# A nanobody against a helix-turn-helix regulator

The surface covered by this nanobody is a patch of short helices and connecting loops on a helix-turn-helix transcriptional regulator from Burkholderiaceae. It combines leucine side chains, glutamates, an arginine and exposed backbone groups. All structures here are models, and every effect on binding is calculated rather than measured.

Target sequence, possibly a single domain: MLLRKAFGLSVSSERKARNLTQAELAELANVHLSALSALERGLRPANMDTMETVSKALGVPLSILFRRAEDLLETNPSR

Starting nanobody: DVQLQASGGGSVQAGGSLRLSCVASQNLSRFKLLGWYRQVPGSQRERVALIIREKITYAGSVEGRFTISRDNAKNSIYLQMNNLKPEDSAVYYCRAYNSDDYWGQGTQVTVSS

Computed backbone of the complex, before any changes:
């Protein structure tokens, strides 16, 4: 599993725990819906500013989102 | 610590109207998302009407019939529900979100045909 995929899964998990659609989180974070969708699916690299604004909108520190992503990589090694 | 008190539910015949109110214990301007959700027993809560920052959105099933509004002076949000249908029967919950997530206790709406 690539890090960007694991990070996207961490964001998706936290968003769903807060009963937010992607459209709602995109509005809260003031980012385009397409950018959030791509971030959650790990389809393209996301810039740091986008990751920060999403982290703030979720109320989850960016360090915690990355910690959870790294935990996923440890339990799902593929390369 | 934020408390939300929902009220205004009741029983009404199809085609009728109700106005729900939700009073917050703090100033509404601190919340980025304010809104109403509803839940029928055995289902997940579904969104009805939201104010996110300055943008208002509605579920398709209620658009044109329901209107969300707020009164910052009274720390209150409202849901005006017109042309009510039996499928609108549910417990209605208000929500306020600003990274922390707050919910009201719910108010029952029952629409009879």
């Amino acid at each position: 599993m690539l890090l960007r995929k694991a990070f996207g899964l961490s964001v998706s998990s936290e968003r769903k725990a807060r009963n937010l659609t992607q459209a709602e989180l995109a509005e809260l974070a003031n980012v385009h819906l397409s950018a959030l969708s791509a971030l959650e699916r790990g389809l393209r690299p996301a810039n740091m500013d986008t990751m920060e604004t999403v982290s703030k909108a979720l109320g989850v520190p960016l360090s915690i989102l990355f910690r959870r992503a790294e935990d996923l990589l440890e339990t799902n090694p593929s390369r | 610590d934020v408390q939300l008190q929902a009220s205004g539910g009741g029983s009404v015949q199809a085609g009728g109207s109700l106005r729900l109110s939700c009073v917050a214990s703090q100033n509404l301007s601190r919340f980025k998302l304010l809104g109403w959700y509803r839940q029928v027993p055995g289902s997940q809560r579904e969104r009805v009407a939201l104010i996110i920052r300055e943008k208002i959105t509605y579920a398709g099933s209620v658009e044109g019939r329901f209107t969300i509004s707020r009164d910052n002076a009274k720390n209150s949000i409202y849901l005006q529900m017109n042309n009510l249908k039996p499928e609108d029967s549910a417990v209605y919950y208000c929500r306020a979100y600003n990274s922390d997530d707050y919910w009201g206790q719910g108010t029952q709406v029952t629409v009879s045909s």

Numbering is sequential along each chain, without an antibody scheme.

Initially, the nanobody's L33 (CDR1), I52 (CDR2) and Y97 (CDR3) gather around target L28. Its L50 and I52 lie against target E24, which forms a salt bridge with framework R47, while its R53, R95 and Y97 hydrogen-bond to the target backbone. Each candidate is compared with the baseline, the best design so far. Mutations always refer to the nanobody.

## L33V and Y97W

The pair L33V and Y97W is predicted to be deleterious. In the baseline, L33 rests against target L28, while Y97 contacts target R18 and L28 and hydrogen-bonds to the backbone of A57 and L58. Valine shortens one side chain and tryptophan enlarges the other. No reliable binding arrangement emerges, and neither mutation can be singled out.

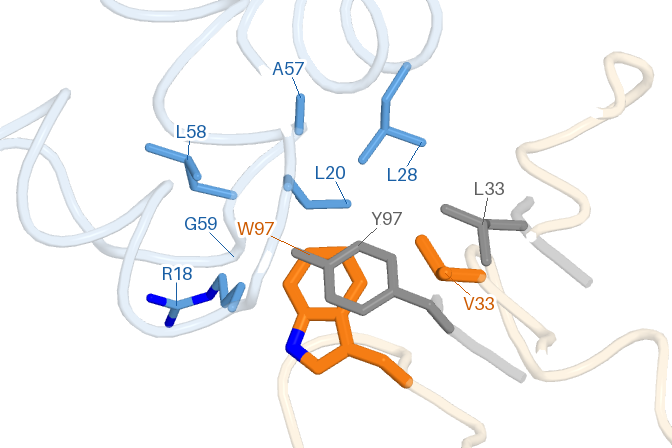
Y97W and L33V near target R18, L28 and A57, with old side chains gray, new ones orange and target residues blue. In every panel, a dashed line is a polar contact in that particular model; the description keeps to bonds found in a majority of the models.

## L33E and Y97E

With L33E and Y97E, computed binding goes down sharply. Both neighbors of target L28 become carboxylates, and the model cannot place the nanobody with confidence. Burying charge against a leucine is costly, which may explain the joint effect.

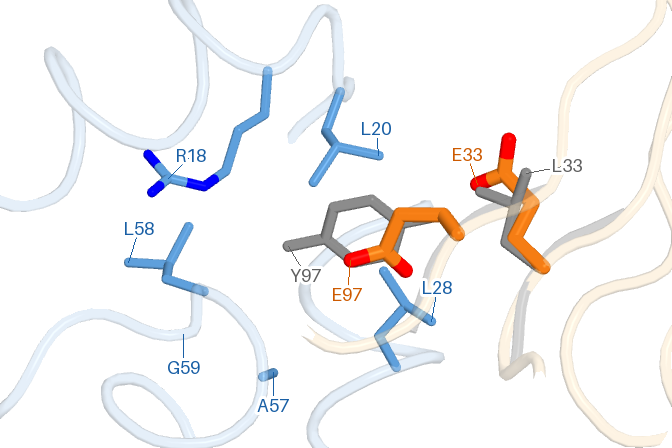
Y97E and L33E, laid onto the earlier pose, near target R18, L20 and L28.

## D101T

Predicted affinity falls with D101T. This CDR3 aspartate has no persistent contact with the target, yet the candidate's docking is uncertain once threonine removes the charge. The contacts do not explain the loss.

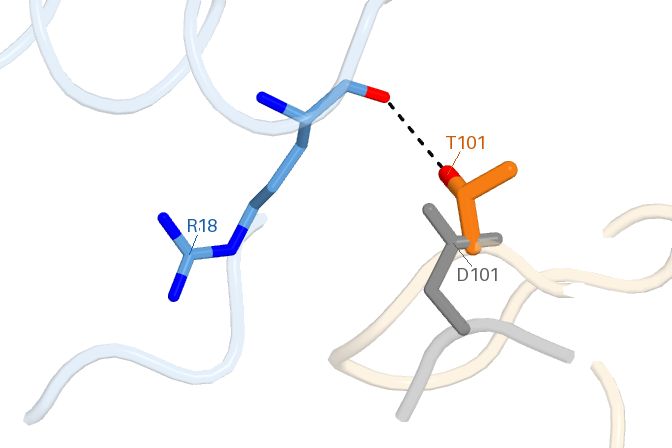
D101T, shown with target R18.

## Y97L and D100N

Combining Y97L with D100N is predicted to be strongly deleterious. Leucine lacks the ring and hydroxyl that Y97 presents to target R18, L28 and the nearby backbone, while asparagine neutralizes a CDR3 residue with no lasting target contact. The complex is poorly defined, and the two effects are not separated.

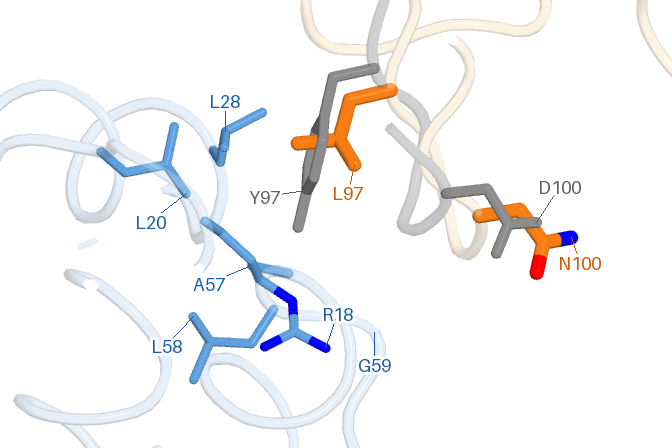
Y97L and D100N with target R18, L28, A57 and L58.

## L33R

L33R makes computed binding go down steeply. A long, charged side chain replaces the leucine touching target L28, and no dependable complex results. The likely inference is that this nonpolar spot accommodates arginine poorly.

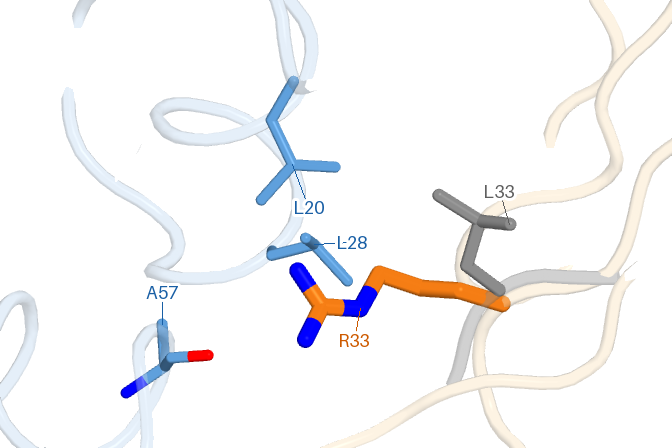
L33R, laid onto the earlier pose, beside target L20, L28 and A57.

## E54G

E54G is predicted to be beneficial and becomes the baseline. Neither glutamate nor glycine at this CDR2 position holds a contact with the target, but the adjacent R53 changes partners. It gives up a hydrogen bond to the backbone of target L28, now lies against L28 and N30, and hydrogen-bonds to N30.

Glycine may let the loop seat R53 better, and losing a negative charge near an acidic patch may also help. In this model, the nanobody's Y97 touches target R18, L20 and L28 and keeps its backbone bond to A57.

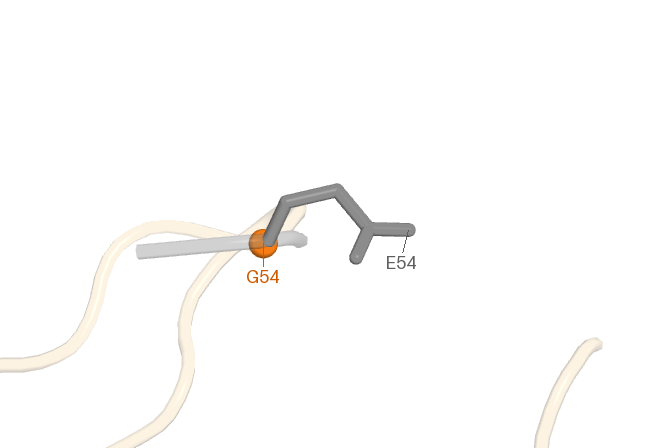
E54G, with no target residue close enough to be drawn.

## Y97L

On the new baseline, Y97L alone makes predicted affinity fall sharply. The tyrosine's contacts with target R18, L20, L28 and A57 give way to an unresolved binding mode. Leucine is hydrophobic, so nonpolar character alone appears insufficient here.

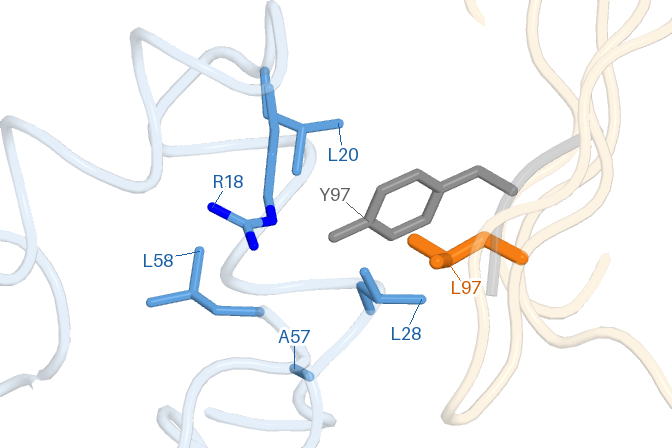
Y97L among target R18, L20, L28 and A57.

## Y97F

Computed binding goes down markedly with Y97F. Phenylalanine keeps the ring but lacks the hydroxyl, and the bond to the backbone of target A57 disappears. The ring touches target R18 and L58 instead of R18, L20 and L28, and the nanobody's R47 loses a hydrogen bond to the backbone of target N19. In this background, the hydroxyl may help position the ring.

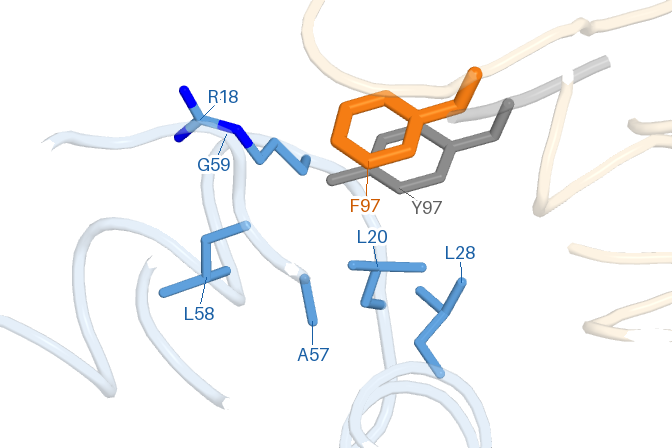
Y97F beside target R18, L20, L28, A57 and L58.

## R53K and Y97F

Together, R53K and Y97F are predicted to be highly deleterious. Lysine keeps the charge but lacks the branched hydrogen-bonding group of R53, which binds target N30 and the backbone of E27. The model settles on no trustworthy arrangement. Since Y97F is already costly on this baseline, the lysine's share is unknown.

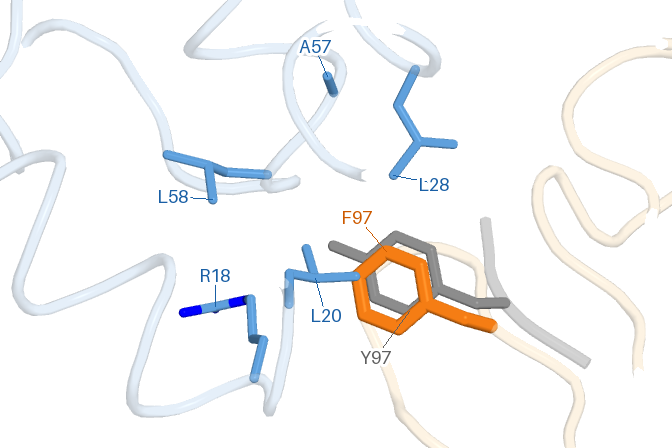
The Y97F mutation of this pair, with target R18, L28 and A57.

## I52Y and R53Y

Predicted affinity falls when I52Y and R53Y are introduced. Previously, I52 lay across target E24, E27 and L28, and R53 engaged E27, L28 and N30. The nanobody now binds in a different orientation: Y52 hydrogen-bonds to target D71 and E74 and leans on D71 and T75, while Y53 only grazes E74. Two bulky rings may fit the original site poorly, and the new contacts apparently do not compensate.

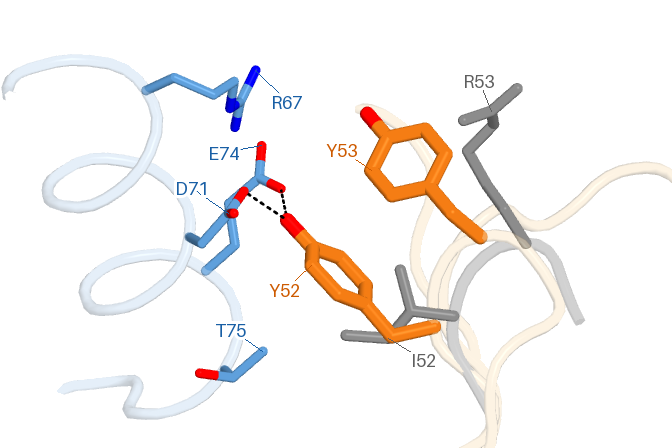
I52Y and R53Y near target D71, E74 and T75, with the old binder laid onto the new pose.

## Y97R

Y97R is predicted to be severely deleterious. It puts a positive charge where tyrosine meets target R18, L20 and L28, and the nanobody's placement becomes uncertain. Repulsion from R18 and burial of charge are both plausible causes.

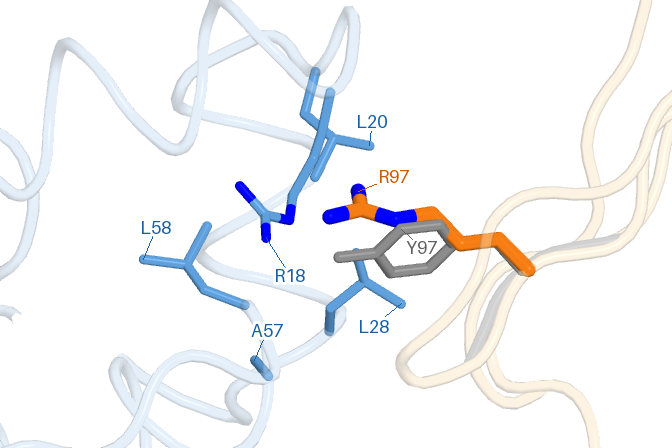
Y97R, laid onto the earlier pose, near target R18, L20 and L28.

## L33V and L50F

For L33V with L50F, computed binding goes down a long way. The baseline's L33 only brushes target L20 and L28, and valine has less reach still. Phenylalanine adds bulk where L50 already meets target E24. A gap or crowding could be responsible, but without a credible complex the cause stays open.

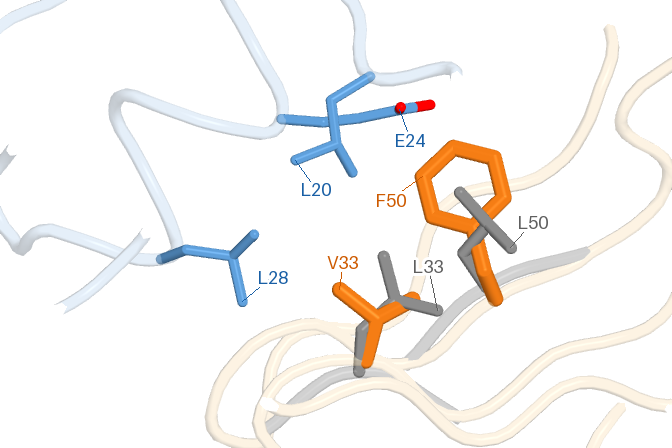
L50F and L33V, laid onto the earlier pose, with target L20, E24 and L28.

## Y97H

Y97H brings a large fall in predicted affinity, and no well-defined complex. Histidine is aromatic, but its smaller, more polar ring may be a poor substitute against target L20 and L28, and it cannot reach as far toward A57.

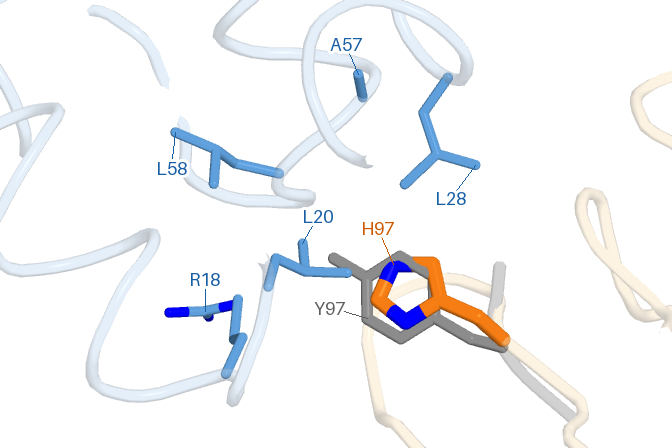
Y97H among target R18, L20, L28 and A57.

## Y58L and Y97L

The combination of Y58L and Y97L is predicted to be deleterious. Nanobody position 58, in CDR2, makes no sustained target contact with either side chain. L97 retains only target L20, losing R18, L28 and the bond to A57, consistent with leucine filling this site incompletely. The contacts do not show why the penalty is milder than for Y97L alone.

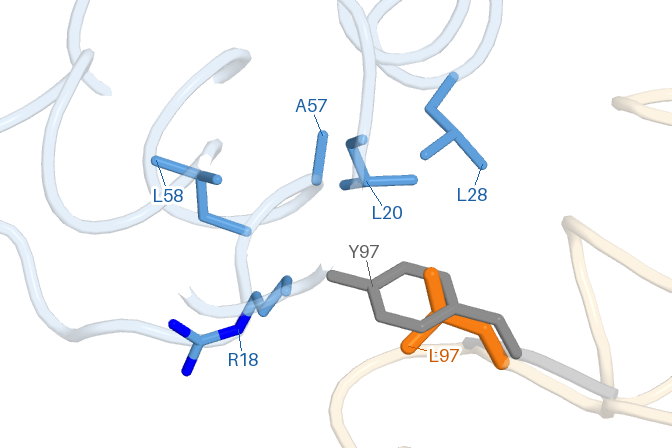
The Y97L mutation of this pair, with target R18, L20 and L28.

## L33F

With L33F, predicted affinity rises, and the mutation is carried forward. Where leucine only skimmed target L20 and L28, phenylalanine sits firmly against both and reaches E24. The larger ring seems to fill spare room while keeping this spot nonpolar. In this model, the nanobody's Y97 hydrogen-bonds to the backbone of both target A57 and L58.

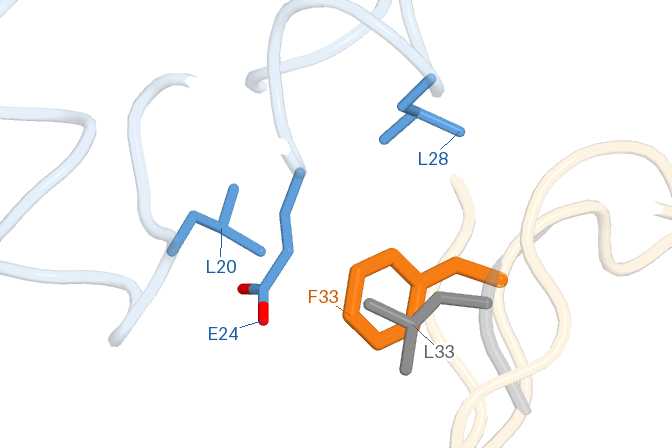
L33F beside target L20, E24 and L28.

## Y97F and S99G

Y97F with S99G makes computed binding go up, and both mutations enter the baseline. F97 loses the backbone hydrogen bonds but stays against target R18, L20 and L28. Position 99 remains peripheral: serine lightly touches target K56, A57, L58 and G59, and glycine exchanges K56 for R18.

Earlier, Y97F alone lost contact with both L20 and L28. Here the nanobody's F33 may support the ring, or G99 may let CDR3 adjust. No candidate separates these possibilities or isolates either mutation on this background.

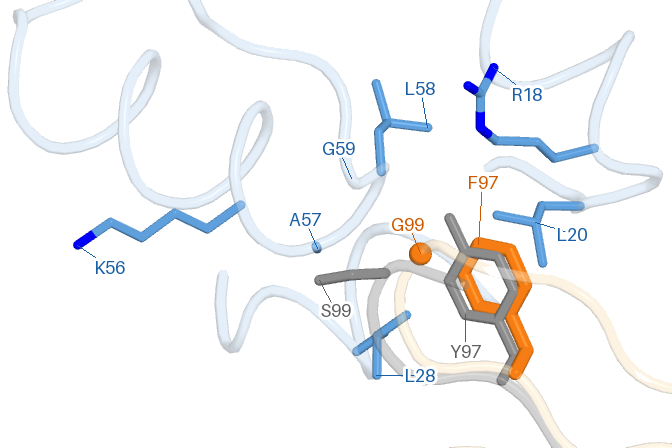
Y97F and S99G with target R18, L20, L28 and K56 through G59.

## The resulting design

The best design overall carries L33F, E54G, Y97F and S99G. Its predicted affinity is far above that of the start, and its interface is modelled with confidence.

Final nanobody: DVQLQASGGGSVQAGGSLRLSCVASQNLSRFKFLGWYRQVPGSQRERVALIIRGKITYAGSVEGRFTISRDNAKNSIYLQMNNLKPEDSAVYYCRAFNGDDYWGQGTQVTVSS

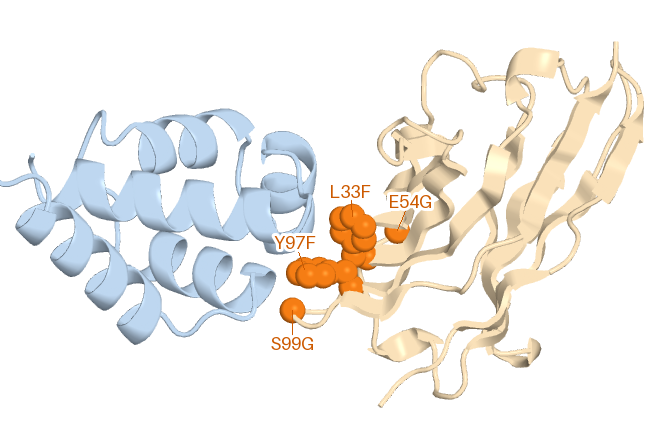
The final complex, with the target pale blue, the nanobody pale orange and side chains that differ from the start as orange spheres.

## What this target wants

The predictions favor aromatic rings at nanobody positions 33 and 97, covering target L20 and L28 and extending to E24 and R18. Phenylalanine suits position 33. Position 97 is sensitive to context: tyrosine is preferred in the earlier background, and phenylalanine succeeds only in the company of F33 and G99.

Around this core, the favored design keeps the aliphatic L50 against target E24 and I52 across E24, E27 and L28. Basic side chains line the rim. The nanobody's R47 pairs with target E24 and bonds to N19, R53 pairs with E27 and bonds to N30, K55 rests against E27, and R95 binds the backbone of R18 and N19. Most of these positions are not tested individually. Glycine is favored at 54, beside R53.

The predictions argue against charge at 33 or 97, against leucine or histidine at 97, and against tyrosines at both 52 and 53. They also advise care with residues such as the nanobody's D101, which can affect computed binding without any steady hold on the target.